Substitutions in a minibinder against a YbgC/FadM family thioesterase

The target was a YbgC/FadM family acyl-CoA thioesterase from Alphaproteobacteria, or possibly one domain of it. Its site combined a helical region with a neighbouring strand, offering both side chains and backbone groups to a helical binder of 91 residues. All structures here were modelled, and every outcome is a prediction drawn from those models rather than a measurement.

Target sequence: MPVRIYYEDTDLSGVVYHANYLRFMERGRSEYFRCAGIARLASLDGPEPTAWTLRKVALEYFRPARLDDLVTVRTRCIALTGARMVAEQAIHARGELLVQGQVEACIMTRKSVQRFPARNCGYPKS

Starting binder: GNERLRRLFRRLRENGVLDDPDLRRSLFDLIDEVKARGKKTISVADFKEAAEKYGDNPAANFLFAQLASAAARDSDGGRVSFDEFRDLIEQ

Here is the predicted structure of the unmutated complex.
């Protein structure tokens, strides 16, 4: 999933502010599930609409992204147990690995949104 | 035997996932690949390996991750015969 770096993504040094990688990764996960067809399973008013509640994120920062970089966010599932998923996510630019990490999340339905306290481990749901 | 795999295939079919020709081909390709290794059944490890093989294809990656998860929870140690797996795809 490609992301162009704009001025709003950078700090005064001209590199991406480290917290913004989490926003790019969140978009990457949303696009992963759209491409995976989970939207077909949930968005057709099926019995289990999808939502994500982050439980854990572990990132390693190798090199910064800069203004005008075209970065690629890669997302893949490496473990799935019930509604709990572990994803590997990586951000590359110019053929180089910039940021890598693992994300643990719970896939939720509308009826089960309250099963895990969303405010304990993650950001507010949209 | 294989109740969780059967339930998963029912949901996949109901939601049109098995109508995708590339995903169907990836399922049949797994049968051929496991046979080529001289194995008699498809295991949880085979589903996990397929998920890794398709790591840059979200639809296939998630499909095989779901198959691995369902098979791991089935009572037969998650093994499925080639004929039974083919039947699941085609029904």

The site's helical part included target Y32, C35, A36, I38 and L41, and its strand ran from R74 to T81. The binder engaged it mainly through P58, N61, F62, A65, Q66 and S69 of helix 4, while binder D56 formed a salt bridge with target R74. Each trial was compared with the best design so far, called the parent.

Trial 1, D20V/E52Q/P58L, was predicted to bind far worse. Binder D20 and E52 had only grazed target R40 and R76, whereas P58 had rested against target Y32, C35 and A36. The variant could not be placed reliably. Leucine may have fitted the proline's niche poorly, but two charges were also removed, so the cause remained open.

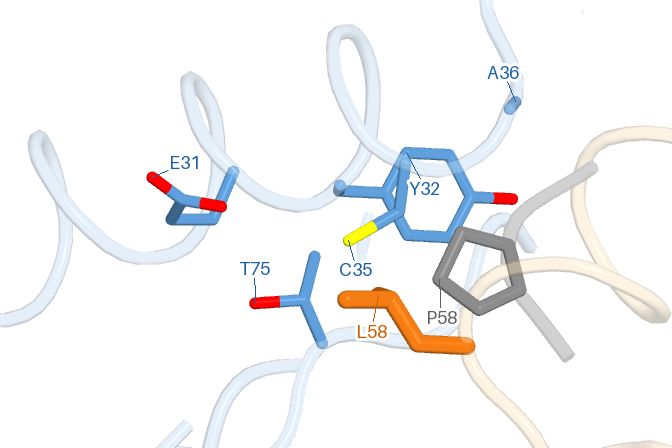
P58L near target Y32, C35 and A36, with the old side chain gray, the new one orange and target residues blue. These views use one predicted model apiece and draw its polar contacts as dashes; only those that persist from model to model count as bonds in the text.

In trial 2, R4N ranked better and became the parent. Neither arginine nor asparagine at this helix 1 position made lasting contact with the target, and binder F62 lost its packing against target A36. The contacts did not explain the gain.

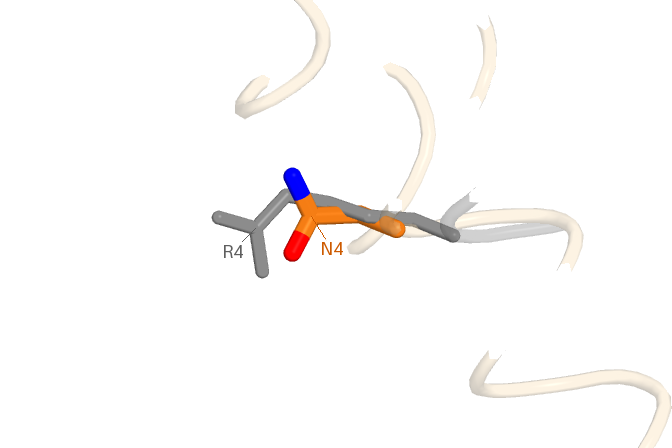
R4N, with no target residue close enough to draw.

With F62T, in trial 3, the modelled interaction became far weaker. In the parent, this ring lay among target Y32, F33, A39, R40, S43, W52 and L80. Threonine left no dependable arrangement of the complex, probably because a short, polar side chain could not fill that largely hydrophobic space.

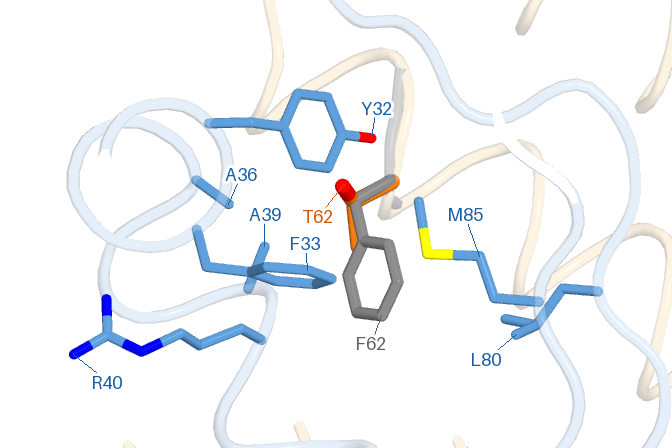
F62T laid onto the parent's pose, near target Y32, F33 and L80.

Trial 4 combined R6V/D20T/K48H and was expected to be a weaker binder. Binder positions 6 and 48 stayed clear of the target, and T20 brushed target I38 just as D20 had. These contacts offered no explanation.

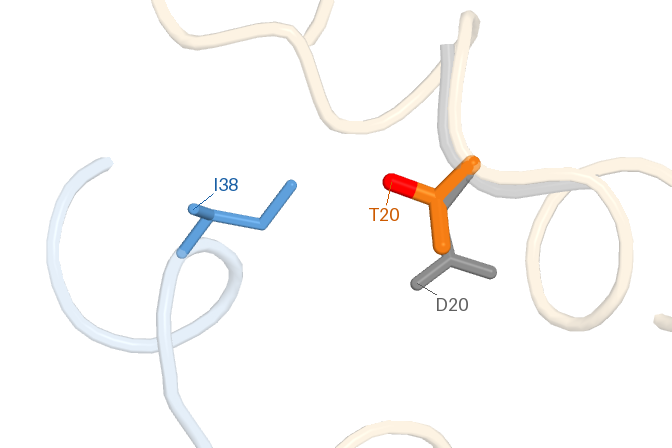
D20T beside target I38.

R11K, in trial 5, ranked worse. From helix 1, the arginine had lain against target A42 and hydrogen-bonded to its backbone. Lysine kept neither contact, and the packing around binder F62 rearranged. Although the charge was conserved, arginine's longer reach and additional hydrogen-bond donors seemed to matter in this parent.

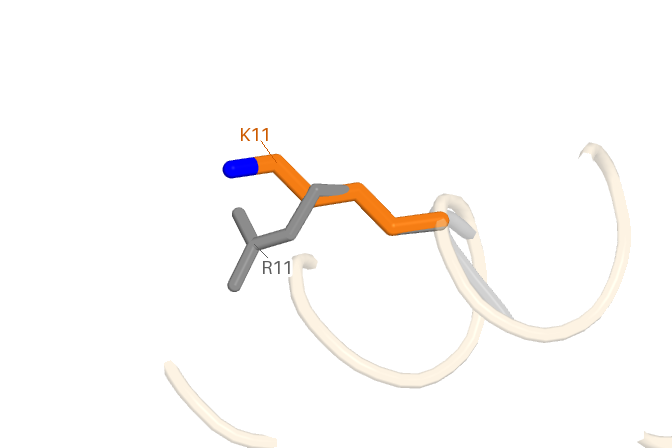
R11K with the old binder laid onto the new pose and no target residue close enough to draw.

Trial 6, Q66R/S69K/R73N, was predicted to bind worse. Binder Q66 had hydrogen-bonded to the backbone of target A39 and S43, and S69 to that of L80. R66 and K69 instead formed salt bridges with target D45, with K69 also bonding to the G82 backbone, while position 73 remained out of contact. The binder shifted, and helix 1 traded packing on target A42 for L44. The new charge pairs, probably exposed to water, apparently did not repay what was lost.

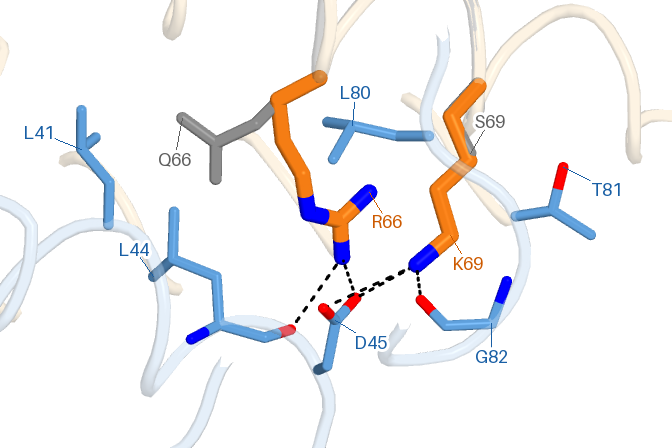
Q66R and S69K near target D45, L80 and G82, with the old binder laid onto the new pose.

The modelled interaction also weakened with L12I/G16S/Q66K in trial 7. Binder L12 had packed against target A42, but I12 merely skimmed L41, and S16 lost the glycine's faint contact with target I38. K66 exchanged the glutamine's backbone hydrogen bonds for a salt bridge with target D45. Again that pairing accompanied a shifted binder, although no single substitution could be blamed.

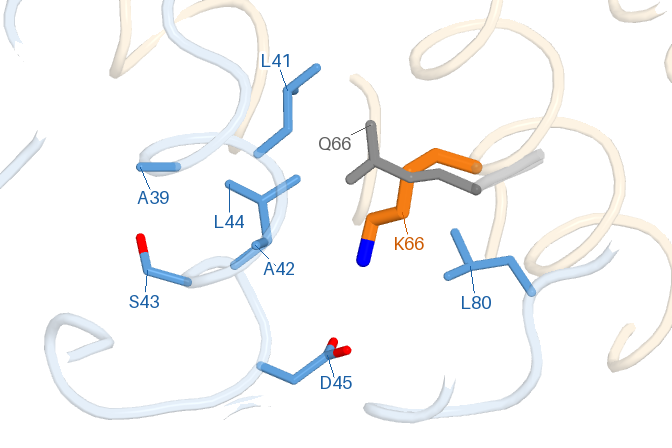
Q66K near target A39, S43, D45 and L80.

In trial 8, N15W was expected to be a far weaker binder. The asparagine, on helix 1, had sat against target L41. Tryptophan might seem a natural partner for leucine, but the complex was no longer well defined, suggesting too little room for its rings.

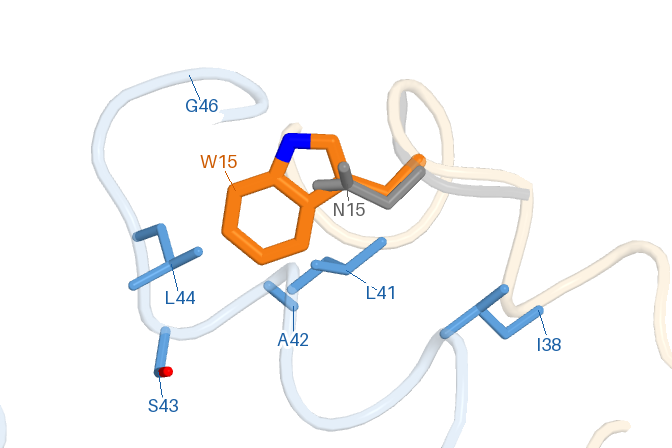
N15W laid onto the parent's pose, near target I38, L41 and A42.

A65D, in trial 9, ranked far worse. The alanine's methyl group had touched C77 on the target strand, and the variant found no convincing placement. Burying a carboxylate there, stripped of water and without a positive partner, would probably be costly.

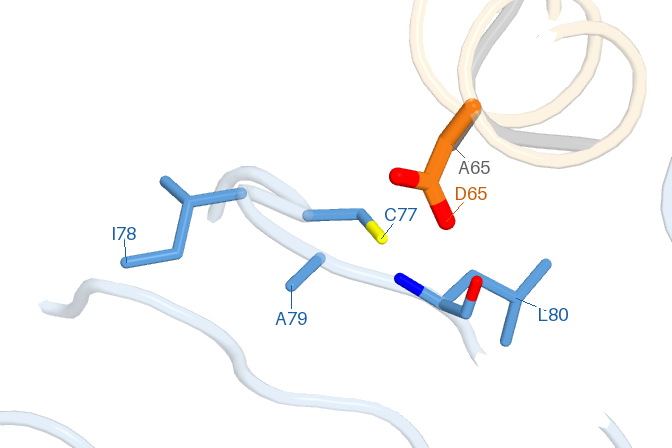
A65D laid onto the parent's pose, beside target C77 to L80.

Trial 10, N61Y, was predicted to bind far worse. Binder N61 had hydrogen-bonded to target Y32 and the C77 backbone while lying against R76 and C77, so it linked both parts of the site. With tyrosine the pose became uncertain. A bulky ring presumably could not reproduce the geometry of the compact amide.

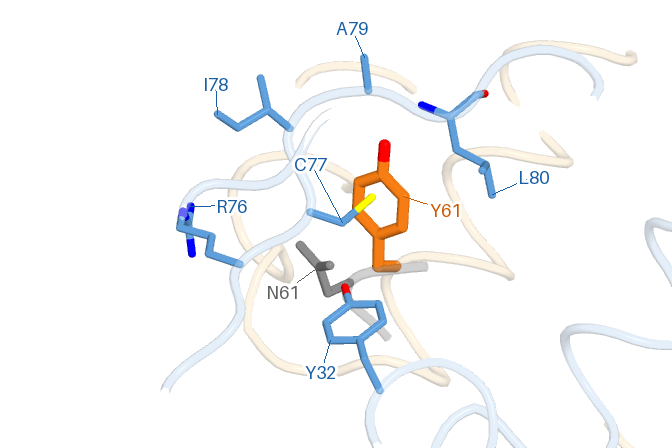
N61Y near target Y32, R76 and C77.

S69V made the modelled interaction far weaker in trial 11. Serine had both touched target L80 and hydrogen-bonded to its backbone. Valine has no hydroxyl for that bond and is branched close to the helix, either of which could explain why no reliable complex emerged.

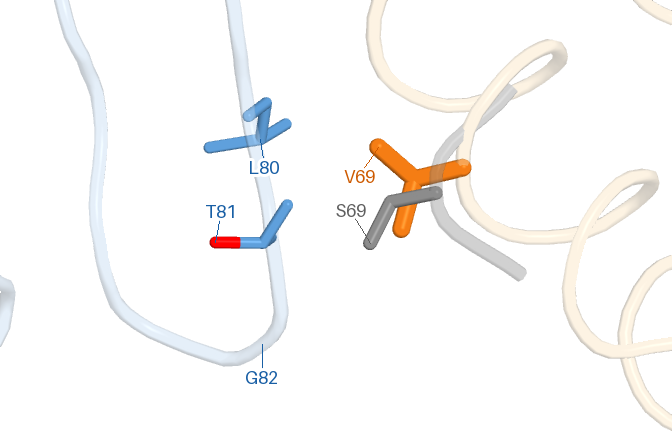
S69V beside target L80, T81 and G82.

Trial 12, R6V/D46S/A65M, was predicted to bind better and was carried forward as the parent. Binder positions 6 and 46 made no persistent target contact before or after. Where A65 had reached only target C77, M65 extended along C77, I78, A79 and L80. Binder F62 regained target A36, while Q66 lost its bond to the target S43 backbone. The flexible, nonpolar methionine was the likeliest source of the gain, though it was not tested alone.

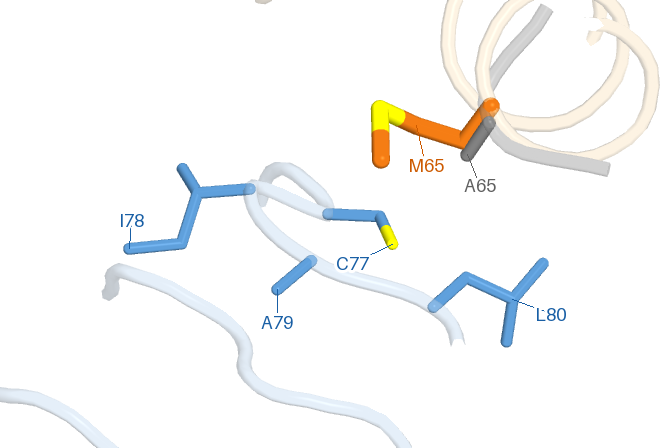
A65M beside target C77, I78, A79 and L80.

In trial 13, E14M/A59P/M65L ranked worse. Binder position 14 remained out of contact, and P59 packed more closely on target C35 and A36 than alanine had. L65, however, missed target A79. Binder N61 also lost target R76, and S69 lost its hydrogen bond to the target L80 backbone. Either the branched leucine or the proline could have disturbed how helix 4 sat.

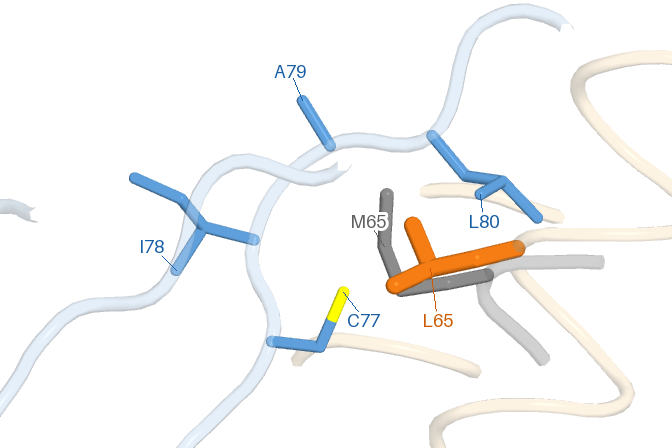
M65L beside target C77, I78, A79 and L80.

N61W/F62L/Q66I, in trial 14, was expected to be a far weaker binder, and its position on the target was unresolved. It removed the hydrogen-bonding amide of N61 and the ring of F62, which in this parent contacted target Y32, A36, I38, L41 and L80. Q66 had been only marginally involved, so the other two substitutions were the likelier causes.

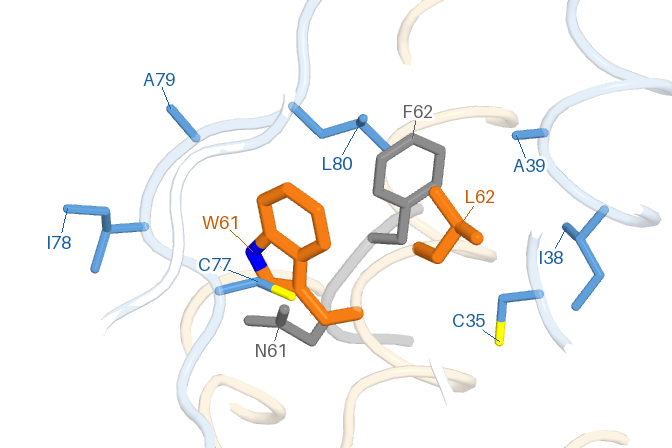
F62L and N61W near target C35, I38, C77 and L80.

Trial 15, E14Q/F62I/M65L, ranked far worse. Binder Q14 stayed off the target, and L65 kept the methionine's strand contacts. I62 gained target F33 and C77 but lost I38 and L41, hinting that hydrophobicity alone could not replace the ring. Binder G55 and N61 made new contacts with target Y32. As in the other variant carrying M65L, however, the N61 contact with target R76 and the S69 hydrogen bond disappeared.

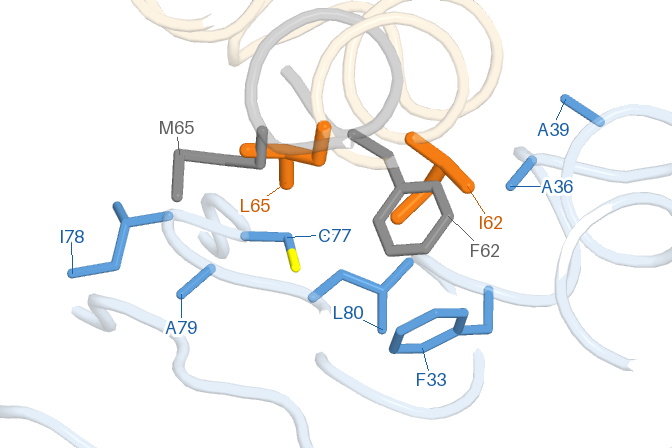
F62I and M65L near target F33, A36, C77 and L80.

With M65P, in trial 16, the modelled interaction was far weaker and no trustworthy pose remained. Proline could not match methionine's reach along target C77 to L80 and, lacking a backbone NH, probably distorted the middle of helix 4.

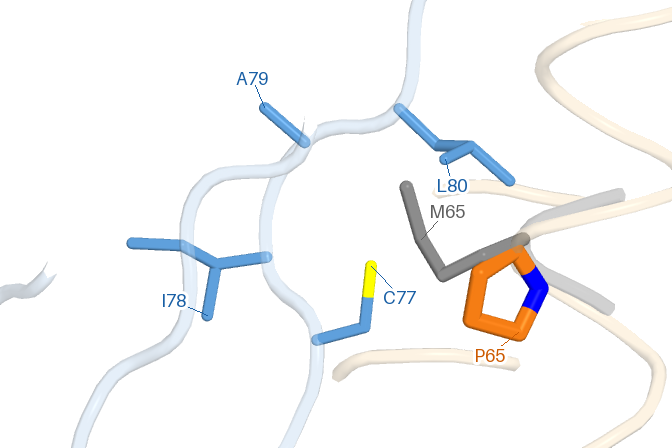
M65P laid onto the parent's pose, beside target C77 to L80.

Trial 17, V17I/P58G/F62H, was predicted to bind far worse, with no settled placement. Binder V17 had been at the fringe of target L41, but P58 and F62 had together covered target Y32 and A36. Glycine removed a rigid packing surface and histidine made the ring smaller and more polar, so both may have contributed.

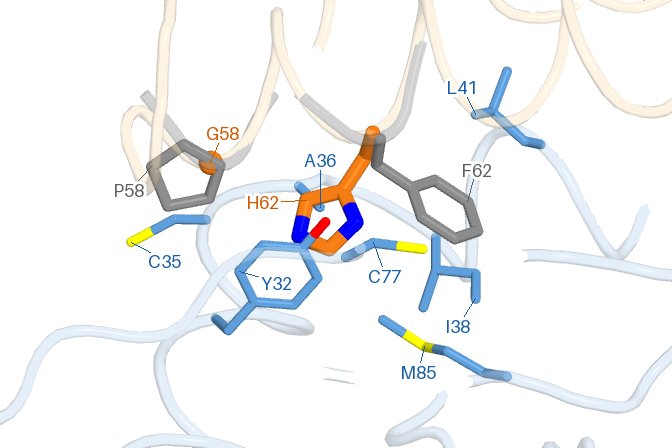
F62H and P58G laid onto the parent's pose, near target Y32, C35, A36 and I38.

In trial 18, M65N ranked worse. Asparagine touched target C77 and added a hydrogen bond to its backbone, but gave up I78, A79 and L80. This lone substitution suggested that broad nonpolar coverage of the strand was worth more than the added polar bond.

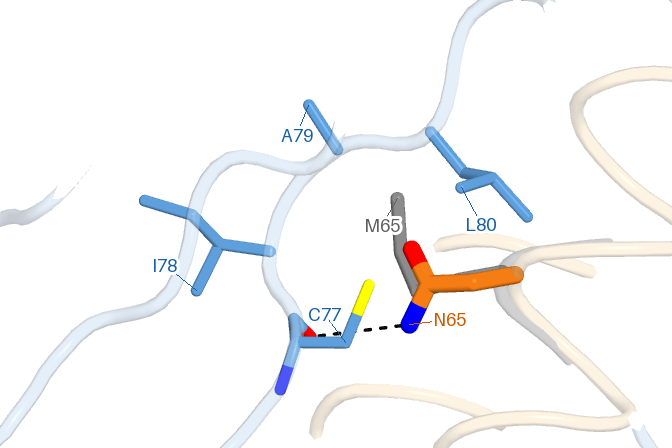
M65N beside target C77, I78, A79 and L80.

The best design overall came from trial 12. It carried R4N/R6V/D46S/A65M, had a confidently modelled interface and was predicted to bind far better than the start.

Final binder: GNENLVRLFRRLRENGVLDDPDLRRSLFDLIDEVKARGKKTISVASFKEAAEKYGDNPAANFLFMQLASAAARDSDGGRVSFDEFRDLIEQ

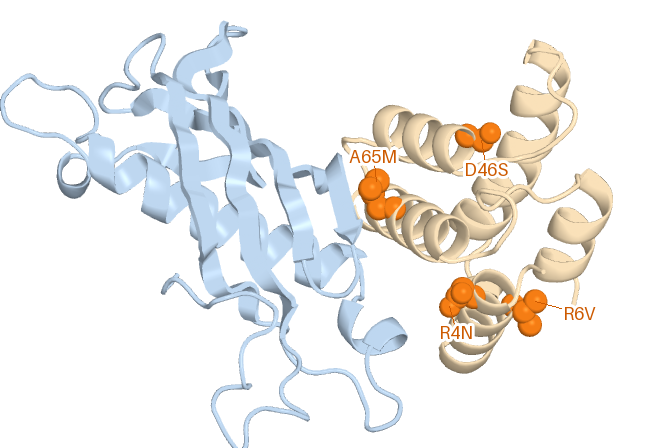
The final complex, with the target pale blue, the binder pale orange and side chains that differ from the start as orange spheres.

For this target, the predictions favored a binder helix bridging the helical patch and the strand. Its nonpolar core was phenylalanine at binder position 62, against target Y32, A36, I38, L41 and L80, and a long, flexible methionine at 65, along target C77 to L80. Small polar residues flanked it, with N61 bonding to target Y32 and the C77 backbone, and S69 to the L80 backbone. A compact N15 suited the edge near target R40 and L41, and arginine was preferred to lysine at binder position 11. P58 and the D56 salt bridge with target R74 also persisted, though P58 was changed only in combination and D56 never. The predictions disfavored large rings at 15 or 61, smaller side chains at 62, aspartate, asparagine or proline at 65, valine at 69, and combinations that traded backbone hydrogen bonds for salt bridges to target D45.